Biochemist: The target is a pyridoxamine 5'-phosphate oxidase N-terminal domain-containing protein from a Planctomycetota bacterium: MDRRSLTDAIAPLFLENQIMNQPNDVASEVLEFVSRCKTVILSTVSENGEPNASYAPFVQEAGAIYVLVSGLAKHTSNLLSTGQCHAMFIADEKDSVNVFARKRVSYTCEVQVVPRDAPLAPIVFGKMRDQFGPTIETLIGLSDFRLVELLPGQGVWVRGFAQAIPIHGLLS

The starting design is a 78-residue minibinder: QDEDDEEAIERALGLSPKSFELLFGIVDQFDDKKDRIKFAKRIYRNLLEKSTNPRIRRAVERLFRKYAKKFGLEEVFR

Modelled complex:
């Protein structure tokens, strides 16, 4: 057995040990952390491979992230054309004891447009009104704003101190 | 007179002066001035379409011009 085989065996054991990081404990940490965030950072790419960094206010519903984004914004065309993005929730610099190891959650996300007449849309808009106030009504009224679902899949929770925990979903 | 327009708009459309500041601040999401102008034009059209009352529409135009000037977006009216 070579060194790569031992490393491979050790690494999965530490990361996939469900007893060391019980799903409920990790899920509670992730949910509590994300609950303190009002915006999500988005990493998107164009059809031609041009990267983009942006952010959007968001709400959670049924395990997914929802953003209301303008058709004029680069991230919107990227989201719709590629059907994917990477989403990150990261602690503010002023709240980070060690700026080299900021607490964060990130996910690869599948992207889907939510039609405004879908049953889910009024539920999500209701949450947005509760969190962001009545100004959201003006944005909802602009026809180029799209309601977009980011369905989190594979991700990582970095709780700090060299602890990076693989996760899958875990949002409410 | 500005305060009269603000009160009329808030009563008729539910939009406060803070709402206007938040809406215009969204232009910071757009790097290109052309996109900033497009966004502002869409807001303006949307606000005008919310009322057929000439007094309310005129108040919207006056208040919107004030904020557009503040944010360097006067081209909305071209």
């Amino acid at each position: 057995m070579d060194r790569r085989s031992l490393t491979d065996a050790i690494a999965p054991l530490f990361l996939e040990n469900q007893i060391m990081n019980q799903p409920n404990d990790v899920a509670s940490e992730v949910l509590e952390f994300v609950s303190r965030c009002k915006t999500v950072i988005l990493s998107t790419v164009s059809e031609n491979g041009e990267p983009n960094a942006s952010y959007a206010p968001f709400v959670q519903e049924a395990g997914a992230i929802y953003v209301l984004v303008s058709g004029l914004a680069k991230h919107t065309s990227n989201l719709l054309s590629t059907g994917q993005c990477h989403a990150m929730f990261i602690a503010d610099e002023k709240d980070s004891v060690n700026v080299f190891a900021r607490k964060r959650v990130s996910y690869t996300c599948e992207v889907q447009v939510v039609p405004r007449d879908a049953p889910l849309a009024p539920i999500v808009f209701g949450k947005m009104r509760d969190q962001f106030g009545p100004t959201i009504e003006t944005l909802i009224g602009l026809s180029d704003f799209r309601l977009v679902e980011l369905l989190p899949g594979q991700g990582v929770w970095v709780r700090g101190f060299a602890q990076a925990i693989p996760i899958h979903g875990l949002l409410s | 007179q500005d305060e009269d327009d603000e009160e009329a708009i808030e009563r008729a459309l539910g939009l406060s002066p803070k709402s206007f500041e938040l809406l215009f601040g969204i232009v910071d999401q757009f790097d290109d001035k052309k996109d900033r102008i497009k966004f502002a034009k869409r807001i303006y059209r949307n606000l005008l379409e919310k009322s057929t009352n000439p007094r309310i529409r005129r108040a919207v135009e006056r208040l919107f011009r004030k904020y557009a000037k503040k944010f360097g977006l006067e081209e909305v009216f071209r």

Where do they meet?

Structural biologist: The target offers a helical stretch around Thr135, Thr138 and Leu139, with Leu142, Asp144 and Phe145 following it and Ser70, Leu72 and Ala73 nearby. The binder brings Leu22, Leu23 and Ile26 from helix 2, Phe30 from a loop, and Lys38, Phe39, Arg42 and Asn46 from helix 3. All structures and binding effects here come from calculation rather than experiment. Each mutant is compared with the reference, the best design up to that point.

Biochemist: What does I43V do in helix 3?

Structural biologist: Predicted affinity is higher. The binder's Ile43 only grazes the target's Leu142, while valine, one carbon smaller, grazes both Leu142 and Thr138. The binder's Leu22 also loses its packing against the target's Thr135. These contacts hardly explain the gain, though a smaller side chain may let the helix settle more comfortably. This mutant becomes the reference.

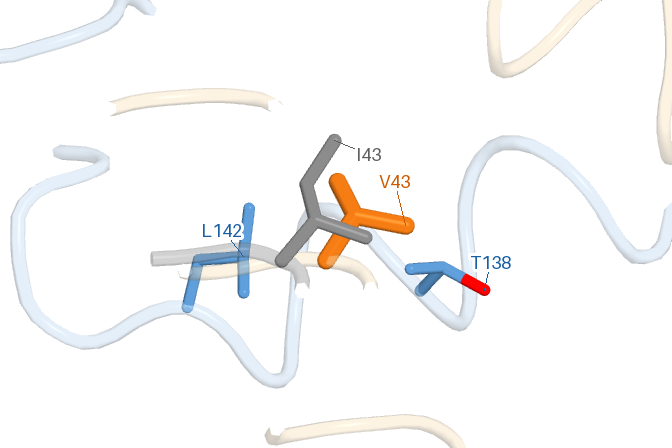
I43V beside the target's Thr138 and Leu142, with the old side chain gray, the new one orange and target residues blue. In every panel, a dashed line is a polar contact in that particular model; only those that persist from model to model count as bonds in the text.

Biochemist: And L23Y, in helix 2?

Structural biologist: It is a far poorer predicted binder. Leu23 rests against the target's Thr135 and Thr138, but with tyrosine there the complex cannot be modelled reliably. A rigid aromatic ring may be too bulky for that space.

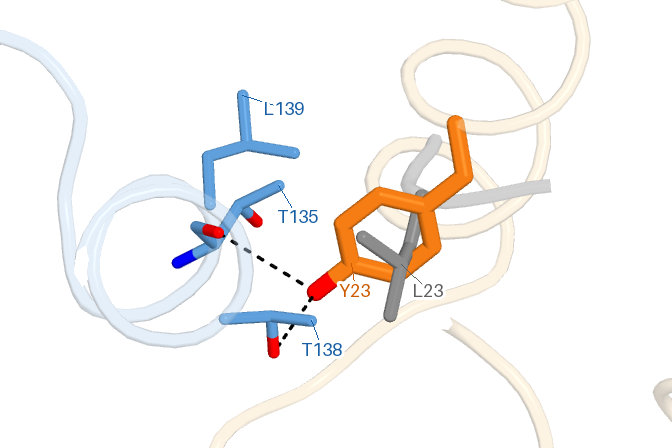
L23Y with the target's Thr135, Thr138 and Leu139.

Biochemist: What about R42L?

Structural biologist: Predicted affinity is much lower. Arg42, in helix 3, forms a salt bridge with the target's Asp144. Leucine still touches that aspartate but offers it neither a charge nor a hydrogen bond, which is probably unfavorable. The binder's Phe39 also loses contact with the target's Leu139.

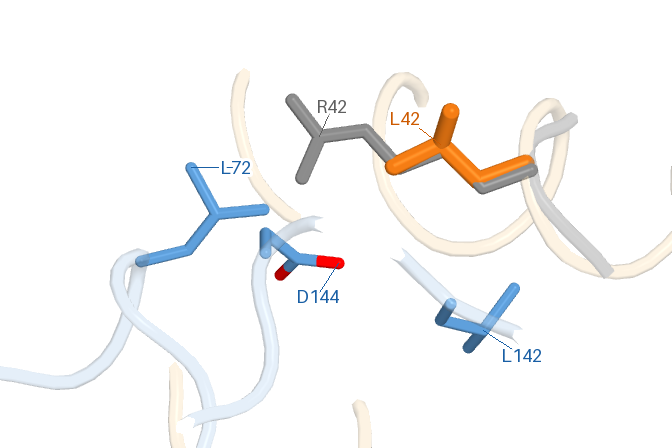
R42L with the target's Leu72, Leu142 and Asp144.

Biochemist: How do S19L and V43W fare together?

Structural biologist: The pair makes a much poorer predicted binder. In the reference, Ser19 of helix 2 has a backbone hydrogen bond to the target's Thr135, and Val43 brushes the target's Thr138 and Leu142. The mutant has no dependable placement on the target. Both edits add hydrophobic bulk, so crowding is plausible, but neither can be singled out.

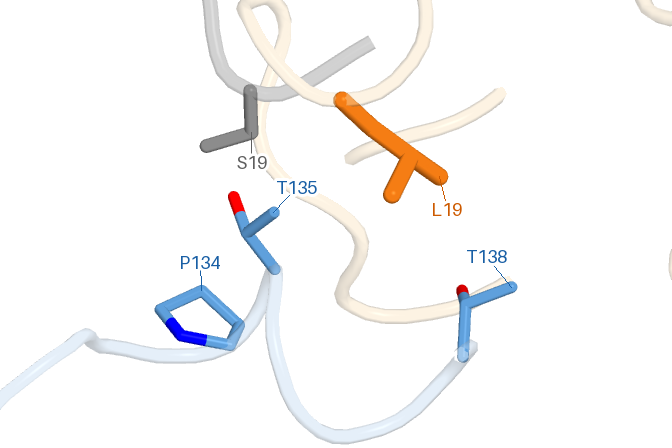
S19L with the target's Pro134, Thr135 and Thr138.

Biochemist: And S19N with R42Q?

Structural biologist: Predicted affinity is essentially unchanged, so the reference stays. Asn19 lies against the target's Pro134, replacing serine's backbone bond to Thr135. Gln42 gives up the salt bridge but contacts the target's Leu142 and Asp144. A neutral polar side chain may be acceptable beside that aspartate, although the two edits could be offsetting each other.

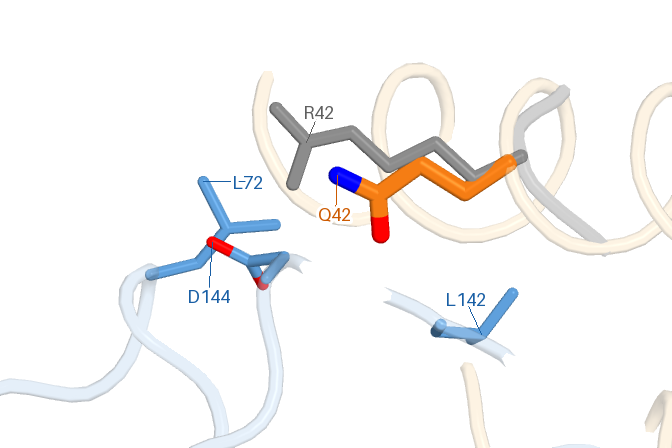
R42Q with the target's Leu72, Leu142 and Asp144.

Biochemist: What happens with L23F plus F30H?

Structural biologist: Predicted affinity ends up far lower. Phe23 keeps leucine's contacts with the target's Thr135 and Thr138 and adds Leu139. In the loop, His30 stays against the target's Leu72 and hydrogen-bonds to Ser70, where phenylalanine simply packed. The binder's Ser19 and Leu22 gain contacts with the target's Thr135, while its Phe39 loses the target's Leu139. Added contacts evidently need not mean a better fit. Bulk at 23 or polarity at 30 could be responsible.

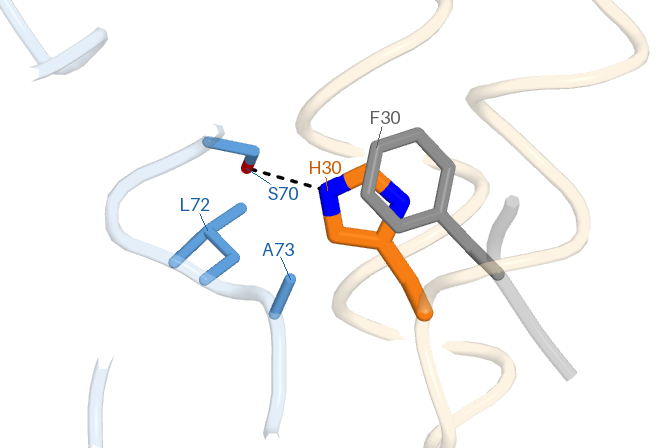
F30H with the target's Ser70, Leu72 and Ala73.

Biochemist: Suppose R42S is combined with N46R.

Structural biologist: That is a comparable predicted binder, and it is not carried forward. Ser42 trades the salt bridge with the target's Asp144 for contact with Leu142. One helical turn along, Arg46 reaches the target's Gly141 as well as the Leu142 that asparagine touches. Again the salt bridge seems dispensable with a polar replacement, though the second edit may be compensating.

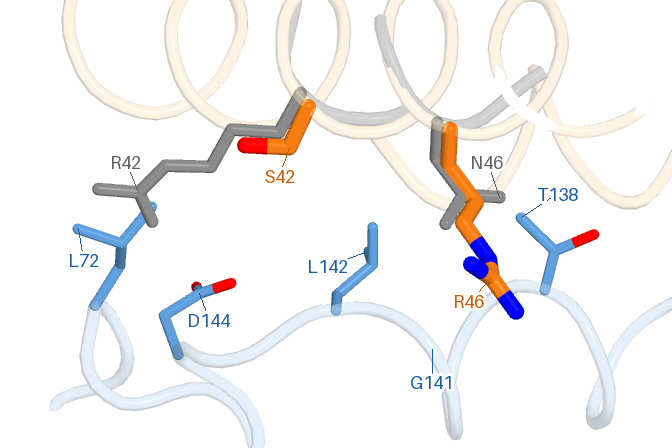
R42S and N46R with the target's Leu72, Thr138, Gly141, Leu142 and Asp144.

Biochemist: What does F39V do?

Structural biologist: It leaves predicted affinity much lower. From helix 3, Phe39 reaches a hydrophobic cluster on the target: Leu139, Leu142 and Phe145. Valine loses all three and only skims the target's Leu72, so it is probably too short to fill the space. The binder's Val43 settles against the target's Thr138, but its Asn46 loses the target's Leu142.

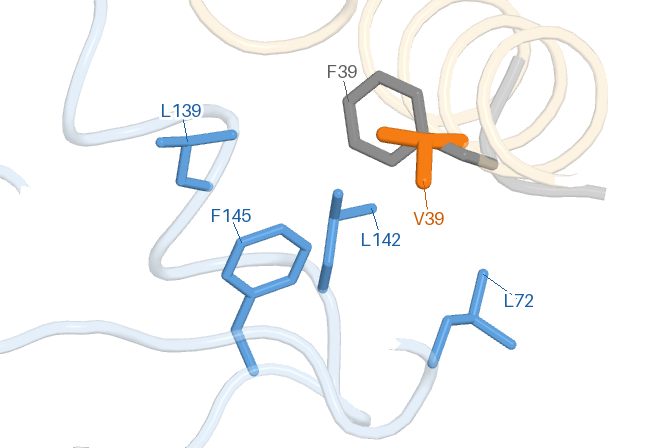
F39V with the target's Leu72, Leu139, Leu142 and Phe145.

Biochemist: And F39D together with L47P?

Structural biologist: This mutant is a far poorer predicted binder, with no trustworthy bound structure. Aspartate puts a charge where the ring met the target's hydrophobic cluster. Proline replaces a leucine that lightly touches the target's Thr138, and it tends to break helices. Either edit could account for the loss.

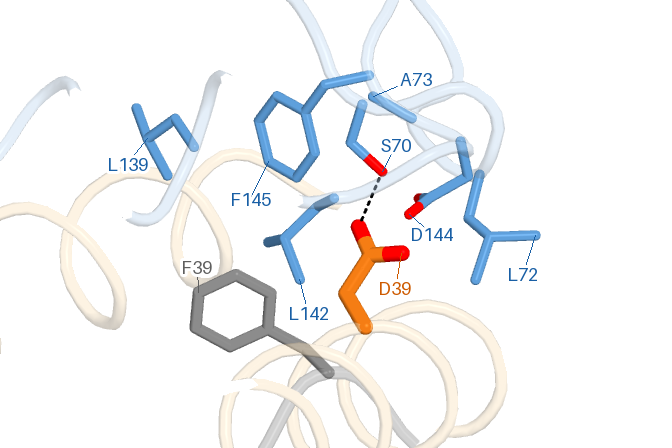
F39D with target residues including Leu139, Leu142 and Phe145.

Biochemist: How about D35W, also in helix 3?

Structural biologist: Predicted affinity is sharply lower. Asp35 has only a glancing contact with the target's Leu72, and tryptophan leaves the binding arrangement uncertain. So faint a contact explains little. The large ring may not fit, or the aspartate may support the binder's own fold.

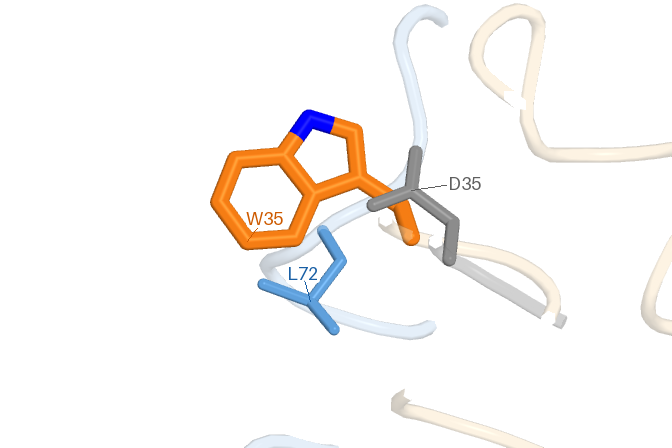
D35W with the target's Leu72.

Biochemist: What comes of R42Y?

Structural biologist: A much poorer predicted binder. Arginine pairs with the target's Asp144, whereas the tyrosine mutant finds no convincing docking position. Considering leucine, glutamine and serine too, I infer that this spot tolerates small or flexible polar side chains better than hydrophobic or aromatic ones.

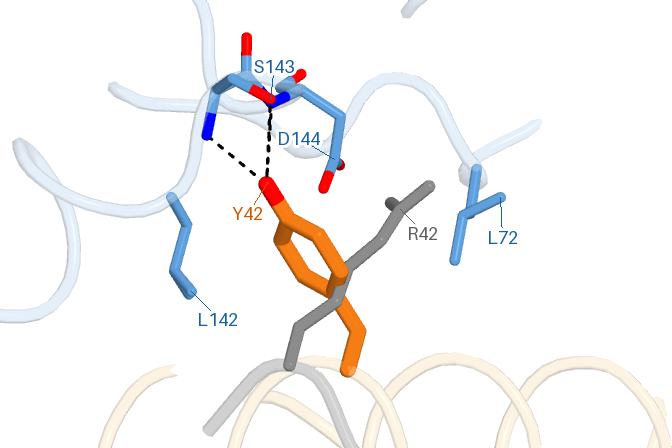
R42Y with the target's Leu72, Leu142, Ser143 and Asp144.

Biochemist: And K50E, further along helix 3?

Structural biologist: Predicted affinity is lower. Lys50 just reaches the target's Glu137, while glutamate makes no lasting contact. Reversing the charge probably turns a mild attraction into repulsion. The binder's Leu22 and Leu23 gain contacts with the target's Thr135 and Leu139, respectively, without making up for it.

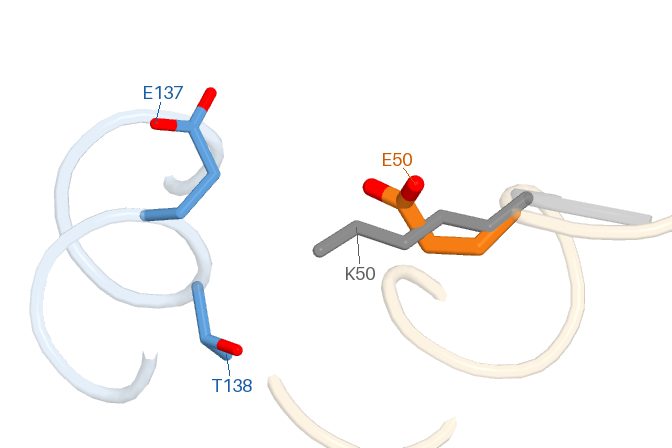
K50E with the target's Glu137 and Thr138.

Biochemist: What does N46H give?

Structural biologist: A better predicted binder. Asn46 contacts the target's Leu142, while histidine spreads across Thr138, Gly141 and Leu142. Glycine has no side chain, so a flat ring can plausibly lie close to the target's helix there. The gain comes even though the binder's Phe39 loses the target's Leu142 in this model. The reference now carries I43V and N46H.

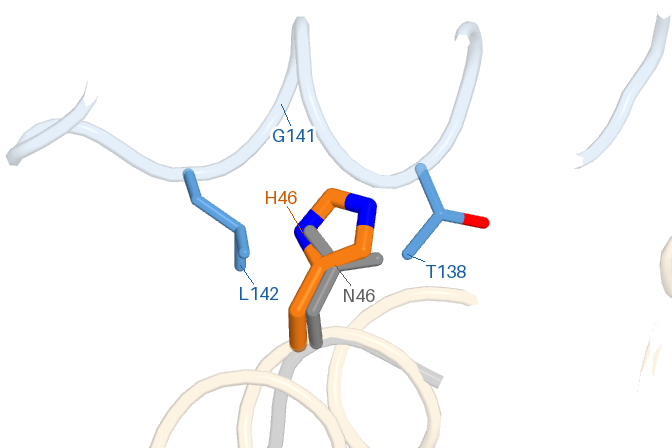
N46H with the target's Thr138, Gly141 and Leu142.

Biochemist: How does Q29E compare, in helix 2?

Structural biologist: Predicted affinity is about the same. Gln29 has no persistent partner on the target, and glutamate only brushes the target's Tyr55 and His75. The position appears too peripheral for this change to matter, and the edit is not kept.

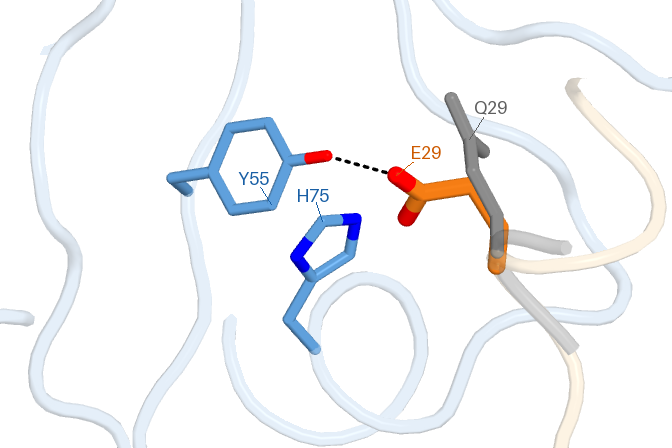
Q29E with the target's Tyr55 and His75.

Biochemist: And F30M?

Structural biologist: That makes a far poorer predicted binder. Phe30 covers the target's Ser70, Leu72 and Ala73, but methionine retains only Leu72. The binder's Asp31 gains a salt bridge to the target's Lys74 and its Leu22 gains contact with the target's Thr135, while its Phe39 loses the target's Leu139. This patch seems to need a broad hydrophobic ring, which would also fit the earlier mutant containing histidine here.

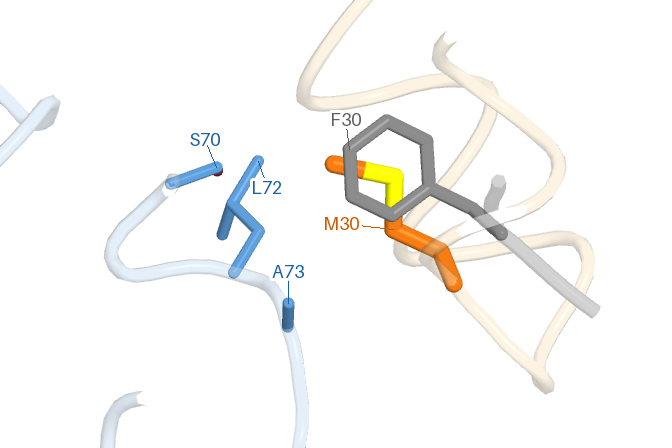
F30M with the target's Ser70, Leu72 and Ala73.

Biochemist: What about L47I?

Structural biologist: Predicted affinity is far lower. Leucine and isoleucine both make only light contact with the target's Thr138, so the interface offers no explanation. Isoleucine branches closer to the backbone and might disturb helix 3 or the binder's core.

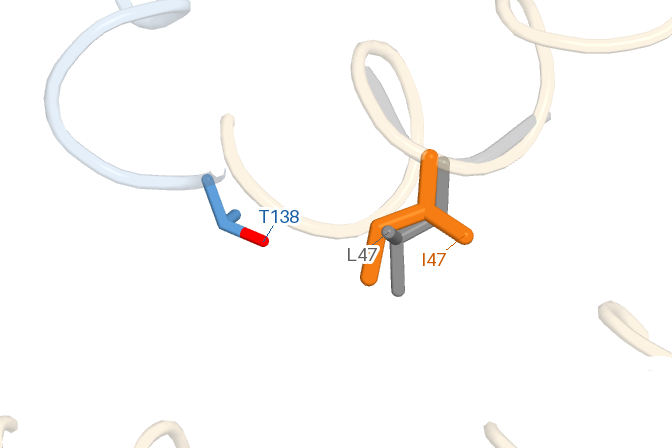
L47I with the target's Thr138.

Biochemist: And S19N with L22Q, both in helix 2?

Structural biologist: Predicted affinity is much higher. Ser19 had a backbone hydrogen bond to the target's Thr135, which Leu22 scarcely reached. Now Asn19 hydrogen-bonds to Thr135 and rests against the target's Pro134, while Gln22 both hydrogen-bonds to Thr135 and nestles against it. The binder's Arg42 loses a contact with the target's Leu72. Amides are natural partners for a threonine, which may explain the gain. Neither edit appears alone, and the earlier S19N mutant also carried R42Q, so the credit belongs to the pair. Both edits enter the reference.

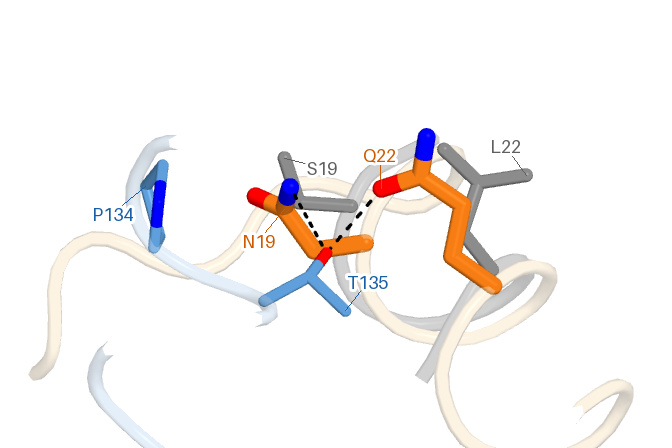
S19N and L22Q with the target's Pro134 and Thr135.

Biochemist: Which design is best overall?

Structural biologist: The one with S19N, L22Q, I43V and N46H. It is a far better predicted binder than the start, and its interface is modelled with confidence. Its sequence is: QDEDDEEAIERALGLSPKNFEQLFGIVDQFDDKKDRIKFAKRVYRHLLEKSTNPRIRRAVERLFRKYAKKFGLEEVFR

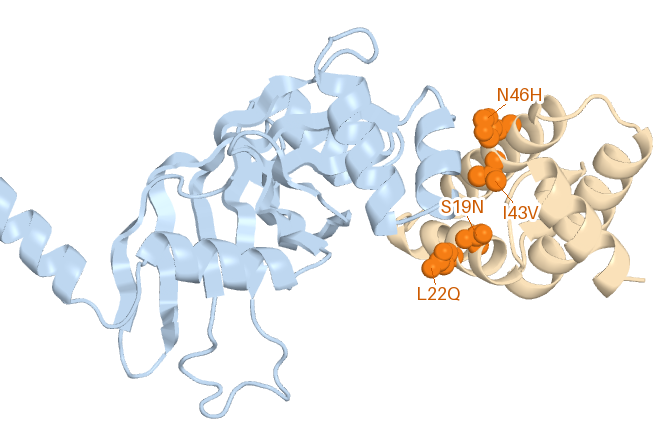
The final complex, with the target pale blue, the binder pale orange and side chains that differ from the start as orange spheres.

Biochemist: So what does this target want from a binder?

Structural biologist: The predictions favor hydrophobic anchors with polar partners around them. The binder's Phe39 fills the space by the target's Leu139, Leu142 and Phe145, and its Phe30 covers the target's Ser70, Leu72 and Ala73. Both appear to need their rings. The binder's Leu23 suits the target's Thr135 and Thr138. Its Leu15, Ile26 and Lys38 touch the target's Pro134, Leu139 and Leu72, respectively, but their preferences are untested.

Around those anchors, the predictions favor amides at binder positions 19 and 22 for the target's Thr135, histidine at 46 over its Gly141 and Leu142, and a polar residue such as arginine at 42 beside its Asp144. Compact valine is preferred at 43, and leucine at 47. They disfavor aromatic bulk at 23, 35 and 42, leucine at 42, and a negative charge at 50 near the target's Glu137.